How can a binder cover exposed aromatic and aliphatic side chains when acidic groups, which are costly to strip of water, lie among them? That is the problem posed by this site on a DUF6301 family protein from Buchananella hordeovulneris.

The target: MSDFRALSPERALEIIQAWINVSWPLSSAQAESIATDLGWVADKKTPGVYISEMADGNDGDCIVSSENNFIYWVNFPLSTLAEEEERRLSRPTIISLVSRIEESLIAQYGEPERLEDSGGFKTDEWILRSGASFYIGYDELVVDVSVSSPTLTELMNDPTSDPNPDEEL

The starting nanobody, our first lead: EVQLVESGGGLVQPGRSLTLSCAASGFTSSIYNMGWYRQAPGKQRELVAAIIRKVGFYADSVKGRFTISRDNAKNSIYLQMNSLRPEDTALYYCAAKSPRDAGTLYWGQGTQVTVSS

Structure prediction before any mutation:
């Protein structure tokens, strides 16, 4: 019937916590261990890409990006992507999931910065004491998470690192 | 329909330069990450350069020689490749990640770069 799936709040929090409760800098080897312990399967073609339980077939849906063998960015889904005709199912499921996981994250890390783009996609971002950051991105059709290293977080927020940042985005 | 269209590949002599371009279309939301990967015969696909918002990242083998840039008005990225070496010979793919297209990176068809005398 419906092809839309989402993680339980408990599983979603398990994955989020696994990537934000790390020592920085995070090595590629440590990240591979984290991914494996989560049950993600390495994509044989592309290092740093993994297949989670949210994946459709054999295509990797999780990205662990490194420079000089240290991680700067991690991205993973908390749901599959719903089709428009599935919105009546996916919308309440995503709202409930985000509400449940954010209740826990707000209690632990405080209120996020909340942004919404012109298309209605929301991004709720936390900056951690380590200097790393993470955000939950969602709308009525999909939910994912990104984690940025302290170095990436600092560079993205430093106006002197890019005098014309909007022109490069 | 999401599309990534690469161009700019070719055959060049060592020490020369090339510029690769990738135009993105059909995305319904902001694009988190765009970049260039390459694959030489018999090797795994490797990241060459990526741009996240305003920040560029590079593989060690190309750092200082390659520069990634982005033109948001054209929804395009570019890879300036200077001081090309035979080891840079590969099929170069543009890749993009967008939240509303959850799952894997989107991939272009690839553009061949061959560096030989």
């Amino acid at each position: 019937m419906s092809d839309f799936r989402a993680l339980s709040p408990e599983r979603a929090l398990e994955i989020i916590q696994a990537w934000i409760n790390v020592s920085w800098p995070l090595s590629s080897a440590q990240a591979e261990s984290i991914a494996t312990d989560l049950g993600w399967v390495a994509d044989k073609k592309t290092p740093g890409v993994y297949i989670s339980e949210m994946a459709d077939g054999n295509d990797g849906d999780c990205i662990v990006s490194s420079e000089n063998n240290f991680i700067y960015w991690v991205n993973f889904p908390l749901s599959t992507l719903a089709e428009e005709e599935e919105r009546r199912l996916s919308r309440p499921t995503i709202i409930s999931l985000v509400s449940r996981i954010e209740e826990s994250l707000i209690a632990q890390y405080g209120e996020p910065e909340r942004l919404e783009d012109s298309g209605g996609f929301k991004t709720d971002e936390w900056i951690l004491r380590s200097g790393a950051s993470f955000y939950i991105g969602y709308d009525e059709l999909v939910v994912d998470v990104s984690v940025s290293s302290p170095t990436l977080t600092e560079l993205m927020n430093d106006p002197t690192s890019d005098p014309n940042p909007d022109e490069e985005l | 329909e999401v599309q990534l269209v690469e161009s700019g590949g070719g055959l060049v002599q060592p020490g020369r330069s090339l510029t690769l371009s990738c135009a993105a279309s059909g995305f319904t939301s902001s694009i988190y990450n765009m970049g260039w990967y390459r694959q030489a015969p018999g090797k795994q696909r490797e990241l060459v350069a990526a741009i996240i918002r305003k920040v560029g990242f590079y593989a060690d083998s190309v750092k200082g020689r390659f520069t990634i840039s982005r033109d948001n008005a054209k929804n395009s990225i570019y890879l300036q490749m200077n001081s090309l070496r035979p080891e840079d010979t590969a099929l170069y793919y543009c890749a993009a990640k967008s939240p509303r297209d959850a799952g894997t990176l989107y991939w272009g068809q690839g553009t061949q770069v061959t560096v030989s005398s």

All structures and binding outcomes here come from computation, not experiment. Numbering runs sequentially along each chain.

## Positions 32 and 57

Q: Binder Y32 touches target W73 and Y135 and hydrogen-bonds to D144; binder F57 lies against target E67, Y72 and L152. What follows from Y to F at position 32 and F to N at position 57?

A: Computed binding goes down. F32 loses those contacts and N57 keeps only target Y72. Either loss could be responsible.

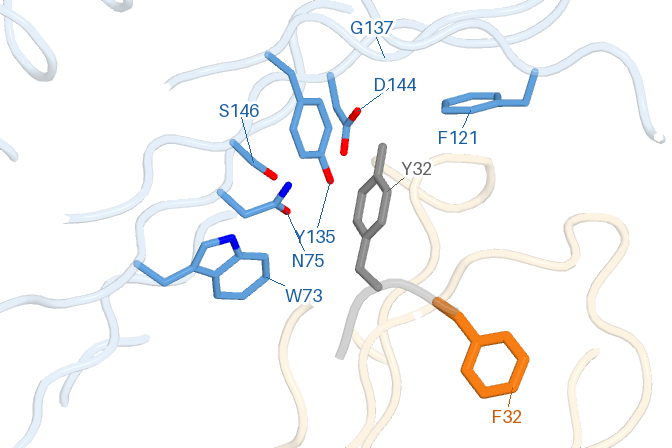
Y to F at position 32 near target W73 and D144, with the old side chain gray, the new orange and the target blue. Throughout, dashed lines are the polar contacts of just the one model drawn; the text counts only contacts that most of the models share.

## Positions 57 and 97

Q: In CDR3, K97 rests on target I63. What if K to L at position 97 accompanies F to N at position 57?

A: The variant comes out far behind in the prediction. L97 touches target I63, W73 and N75, but N57 again keeps only Y72, and binder Y32 loses its hydrogen bond. The losses apparently dominate.

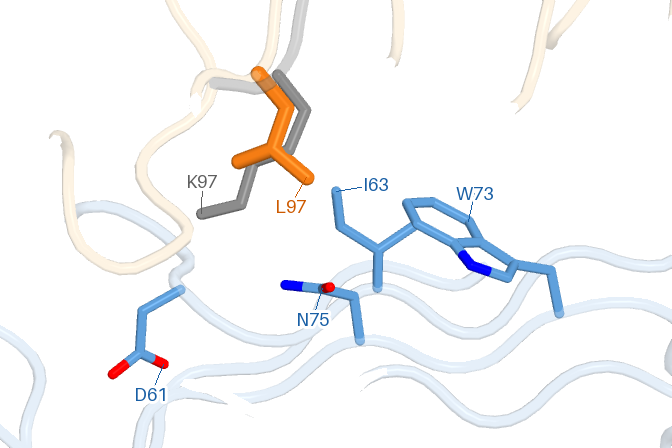
K to L at position 97, near target I63, W73 and N75.

## Along CDR3

Q: Binder K97 and P99 touch target I63 and F121; A102 grazes target L81, and T104 the target's D59–D61 stretch. What about K to W at position 97, P to L at 99, A to W at 102 and T to E at 104?

A: Computed binding falls steeply, and no reliable arrangement emerges. Bulk or charge repulsion might contribute, but contacts cannot tell us.

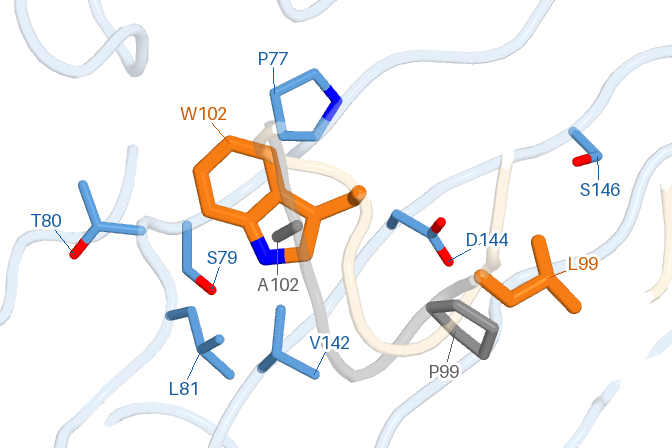
P to L at position 99 and A to W at 102, near target L81 and V142.

## Across three loops

Q: Binder Y58 hydrogen-bonds through its backbone to target E67, while Y32, K97 and A102 sit as before. How do Y to D at position 32, Y to A at 58, K to Q at 97 and A to T at 102 fare?

A: They are predicted to destabilize the complex. The binder shifts, Q97 only skims the target, and the other three make no lasting contact. Target D144 may repel the new aspartate.

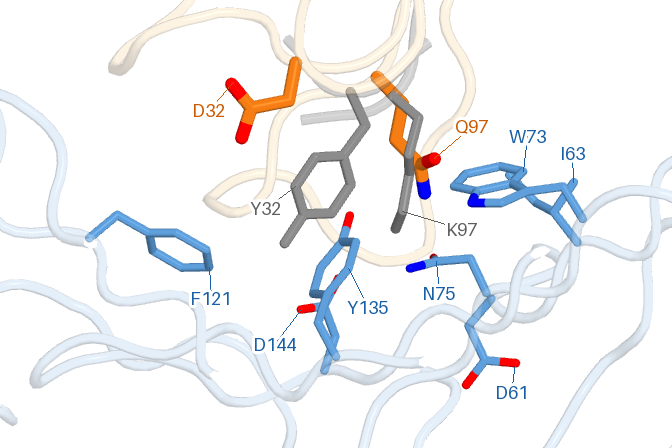
Y to D at position 32 and K to Q at 97, near target W73 and D144.

## Positions 58 and 97

Q: At those same contacts with target E67 and I63, what do Y to N at position 58 and K to T at 97 do?

A: Predicted binding weakens. T97 retains target I63, but N58 loses the backbone bond and binder Y32 loses contacts, suggesting effects beyond the replaced residues.

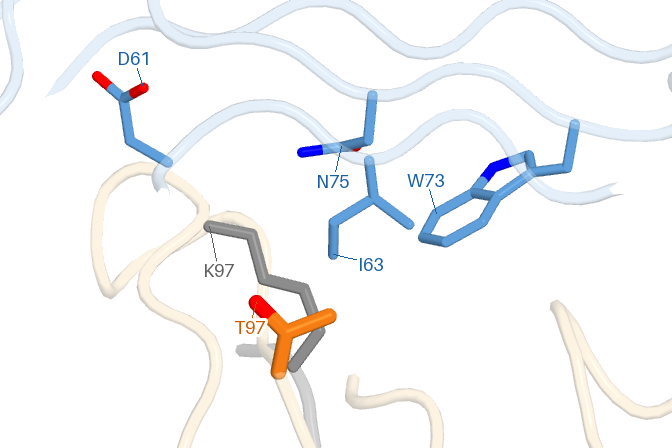
K to T at position 97, near target D61 and I63.

## Positions 33, 53, 99 and 103

Q: Binder N33, R53 and P99 touch target W73, M156 and F121 respectively; G103 grazes target G60 and D61. What about N to Y at position 33, R to E at 53, P to Y at 99 and G to A at 103?

A: This variant comes out ahead in the prediction and becomes the current lead. Y33 adds target I63, Y99 adds target Y135, and E53 keeps target M156. Broader aromatic coverage may help, though no replacement is isolated.

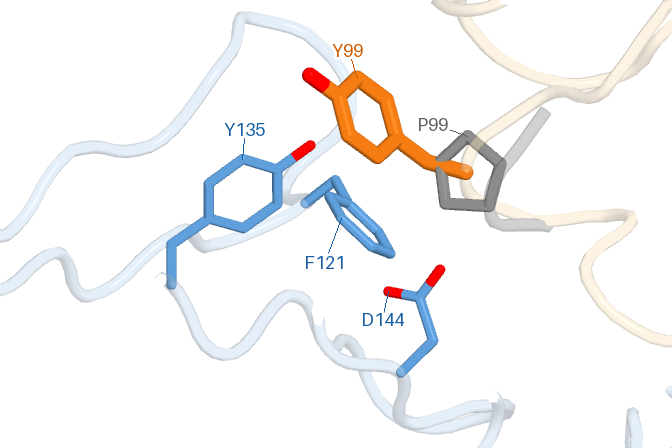
P to Y at position 99, near target F121 and Y135.

## Positions 33, 53, 54 and 99

Q: Binder K54 touches target M156 and bonds to its backbone. What if K to R at position 54 joins three reversions, Y to N at 33, E to R at 53 and Y to P at 99?

A: Computed binding drops. R54 keeps the backbone bond, but the tyrosines' added contacts disappear, plausibly explaining part of the decline.

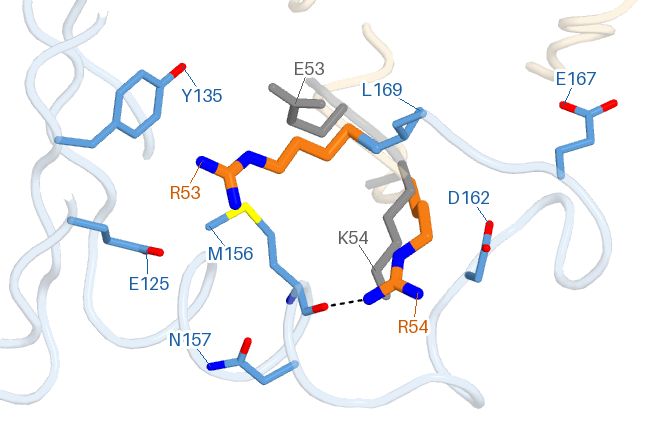
K to R at position 54 and E to R at 53, near target M156 and D162.

## Two histidines

Q: Binder F57 still spans target E67, Y72 and L152, and A103 brushes target D61. How do F to H at position 57 and A to H at 103 compare?

A: The prediction puts them behind. H103 reaches target P77 and L81. H57 hydrogen-bonds to target E67 but loses L152, perhaps a poor exchange.

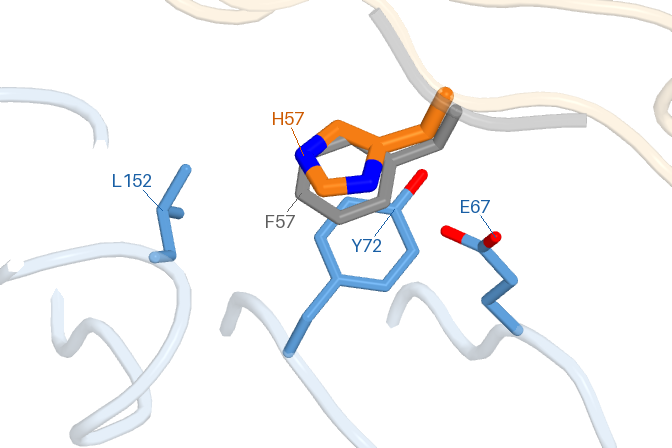
F to H at position 57, near target E67, Y72 and L152.

## Two prolines

Q: Binder G56 has no stable partner; Y99 covers target F121 and Y135. What comes of G to P at position 56 and Y to P at 99?

A: Computed binding is about level, and the current lead stays. P56 meets target P163, while P99 keeps F121. The tyrosine may be dispensable, or the effects may cancel.

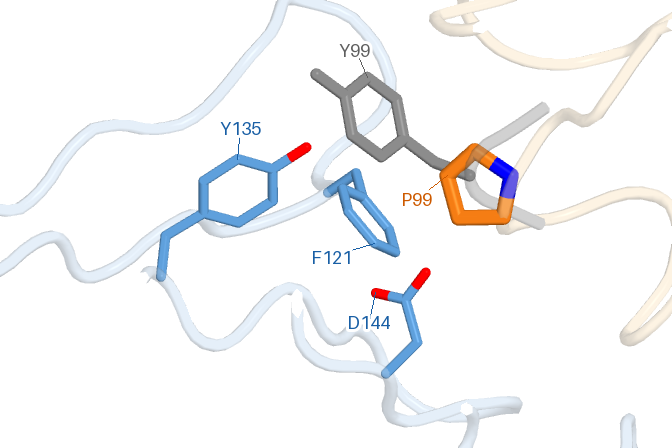
Y to P at position 99, near target F121 and Y135.

## Positions 54, 97, 103 and 104

Q: Binder K54 bonds to target M156; K97 touches target I63 and now bonds to N75 and the D61 backbone; A103 and T104 skim target D59–D61. What about K to T at position 54, K to H at 97, A to H at 103 and T to Y at 104?

A: The modelled complex is less stable. H103 touches target L81, but T54 disengages and H97 keeps only target N75. The lysines' reach probably matters.

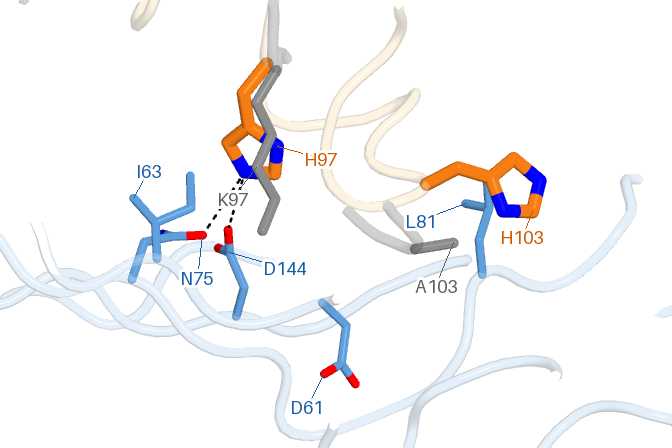
A to H at position 103 and K to H at 97, near target N75 and L81.

## Positions 55 and 100

Q: Binder V55 nestles against the target's helical L152, L155 and M156; R100 forms a salt bridge with target D139. What follows V to D at position 55 and R to M at 100?

A: Computed binding plunges, leaving no dependable pose. Burying a carboxylate and removing a salt bridge are both plausible causes.

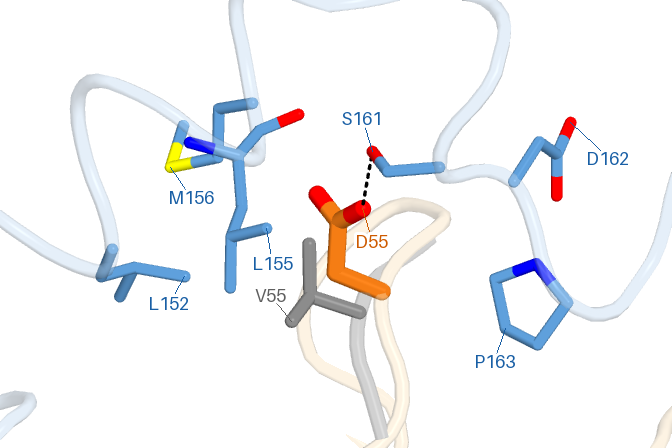
V to D at position 55, near target L152, L155 and M156.

## Returning to 32 and 57

Q: Binder Y32 now touches target W73 and bonds to N75 and D144; F57 retains its three partners. How do Y to N at position 32 and F to L at 57 fare?

A: They come out behind in the prediction. N32 bonds to target Y135 instead, and L57 reaches only target Y72. Ring shape may count alongside hydrophobicity.

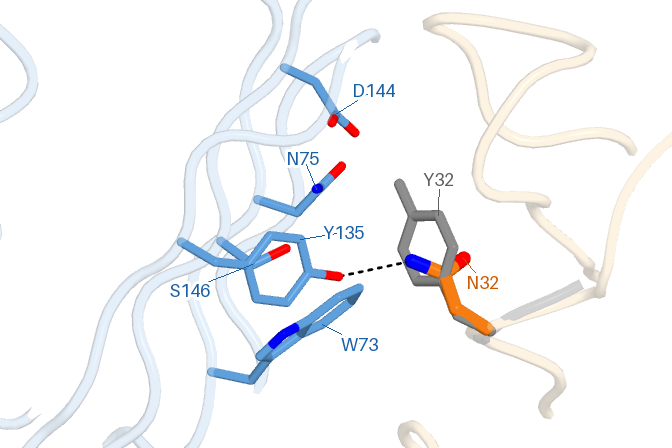
Y to N at position 32, near target W73, Y135 and D144.

## Positions 33, 53, 57 and 99

Q: Binder Y33 covers target I63 and W73, E53 touches target M156, and F57 and Y99 sit as before. What about Y to D at position 33, E to D at 53, F to I at 57 and Y to F at 99?

A: Strong destabilization is predicted. F99 adds target D144, but D33 loses target I63, D53 scarcely reaches target M156 and I57 keeps only target Y72. Shorter side chains likely leave nonpolar surface uncovered.

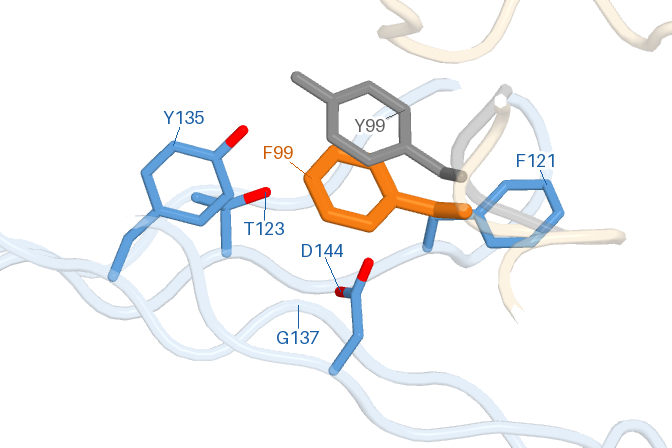
Y to F at position 99, near target F121, Y135 and D144.

## Serine and arginine

Q: With the binder's rings on target W73 and Y72, what do Y to S at position 32 and F to R at 57 bring?

A: Computed binding goes down. R57 forms a salt bridge with target E67 but loses L152, and S32 disengages. The charge pair apparently cannot compensate.

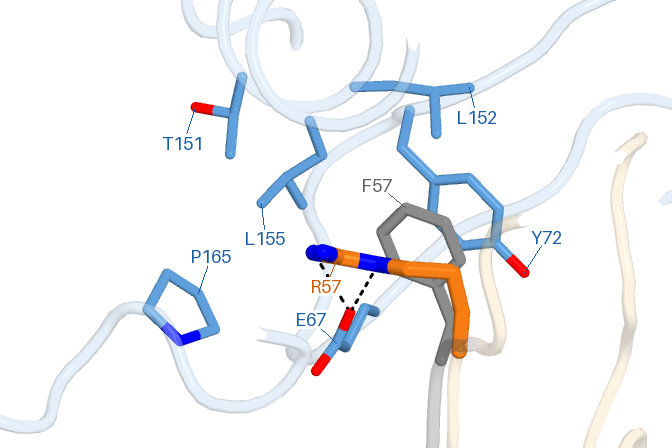
F to R at position 57, near target E67 and Y72.

## Positions 33 and 100

Q: Binder Y33 contacts target I63 and W73; R100 pairs with target D139. What happens with Y to A at position 33 and R to N at 100?

A: The prediction puts this variant far behind. A33 keeps only target W73, and N100 merely grazes target L81 and V142. Lost packing and lost charge pairing may both contribute.

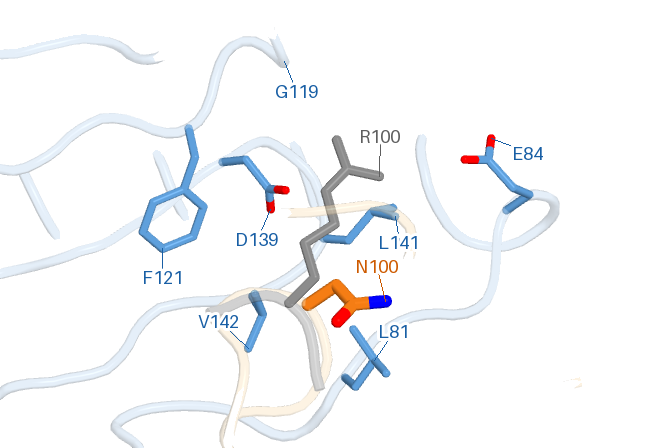
R to N at position 100, near target D139 and V142.

## Positions 99 and 101

Q: Binder Y99 covers target F121 and Y135, while D101 brushes target L81. What about Y to N at position 99 and D to T at 101?

A: Predicted binding hardly moves, so the current lead stays. N99 retains target F121 and T101 remains peripheral, again suggesting that position 99 needs no aromatic ring.

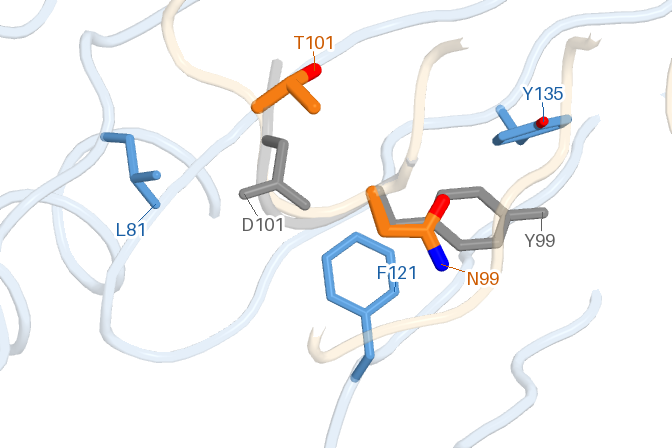
Y to N at position 99 and D to T at 101, near target F121 and L81.

## Positions 99 and 103

Q: Binder Y99 has those same partners, and A103 skims target D61. What follows Y to P at position 99 and A to N at 103?

A: Computed binding goes up, making this the current lead. P99 keeps target F121, and N103 meets target T80. That new contact may explain the gain, although the asparagine is never tested alone.

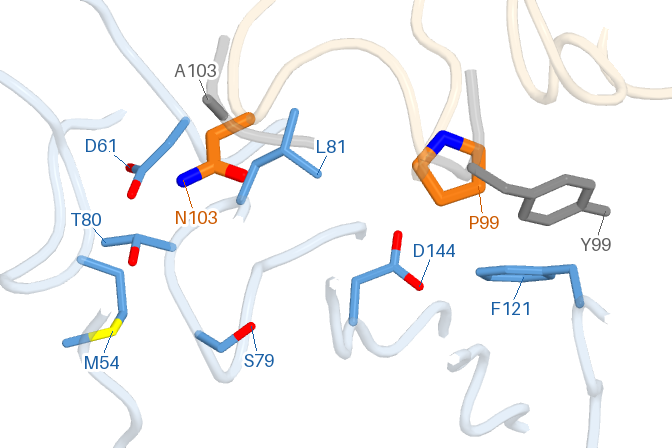
A to N at position 103 and Y to P at 99, near target T80 and F121.

## CDR2 and position 103

Q: Binder I51 touches target P163, K54 bonds to the backbone of target M156 and D158, and F57 and N103 sit as described. What about I to L at position 51, K to I at 54, F to M at 57 and N to D at 103?

A: They are predicted to destabilize the complex greatly. L51 keeps target P163 and D103 moves to target L81. Likelier culprits are I54, which loses both bonds, and M57, which keeps only target Y72.

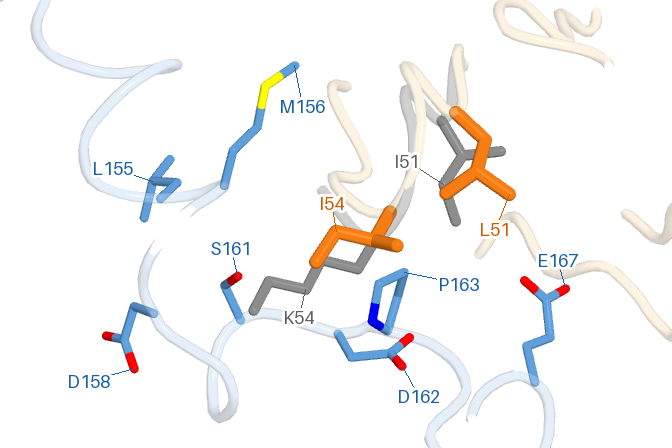
K to I at position 54 and I to L at 51, near target M156, D158 and P163.

## What the target asks for

The best design comes out far ahead of the start in the prediction. It carries N to Y at position 33, R to E at 53 and G to N at 103.

Its sequence: EVQLVESGGGLVQPGRSLTLSCAASGFTSSIYYMGWYRQAPGKQRELVAAIIEKVGFYADSVKGRFTISRDNAKNSIYLQMNSLRPEDTALYYCAAKSPRDANTLYWGQGTQVTVSS

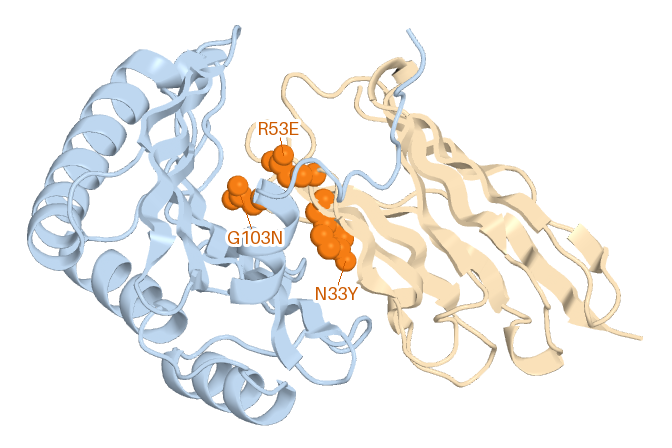
The final complex, with the target pale blue, the binder pale orange and side chains changed from the start as orange spheres.

Because the replacements come in groups, individual preferences are inferences. The predictions favor tyrosines at binder positions 32 and 33 over target W73, with Y32 bonding to target D144. In CDR2, they favor nonpolar V55 against the target helix and phenylalanine at 57, the only residue tried there that packs against both target Y72 and L152.

They also favor long, positive side chains: K54 for the target backbone at M156 and D158, K97 for target D61 and N75, and R100 for target D139. Binder E53 and N103 fit beside target M156 and T80, while position 99 tolerates proline, tyrosine or asparagine. For predicted binding, avoid shrinking the aromatics at 32, 33 and 57, removing those three positive charges, placing an acid at 55 or crowding CDR3 with bulky residues.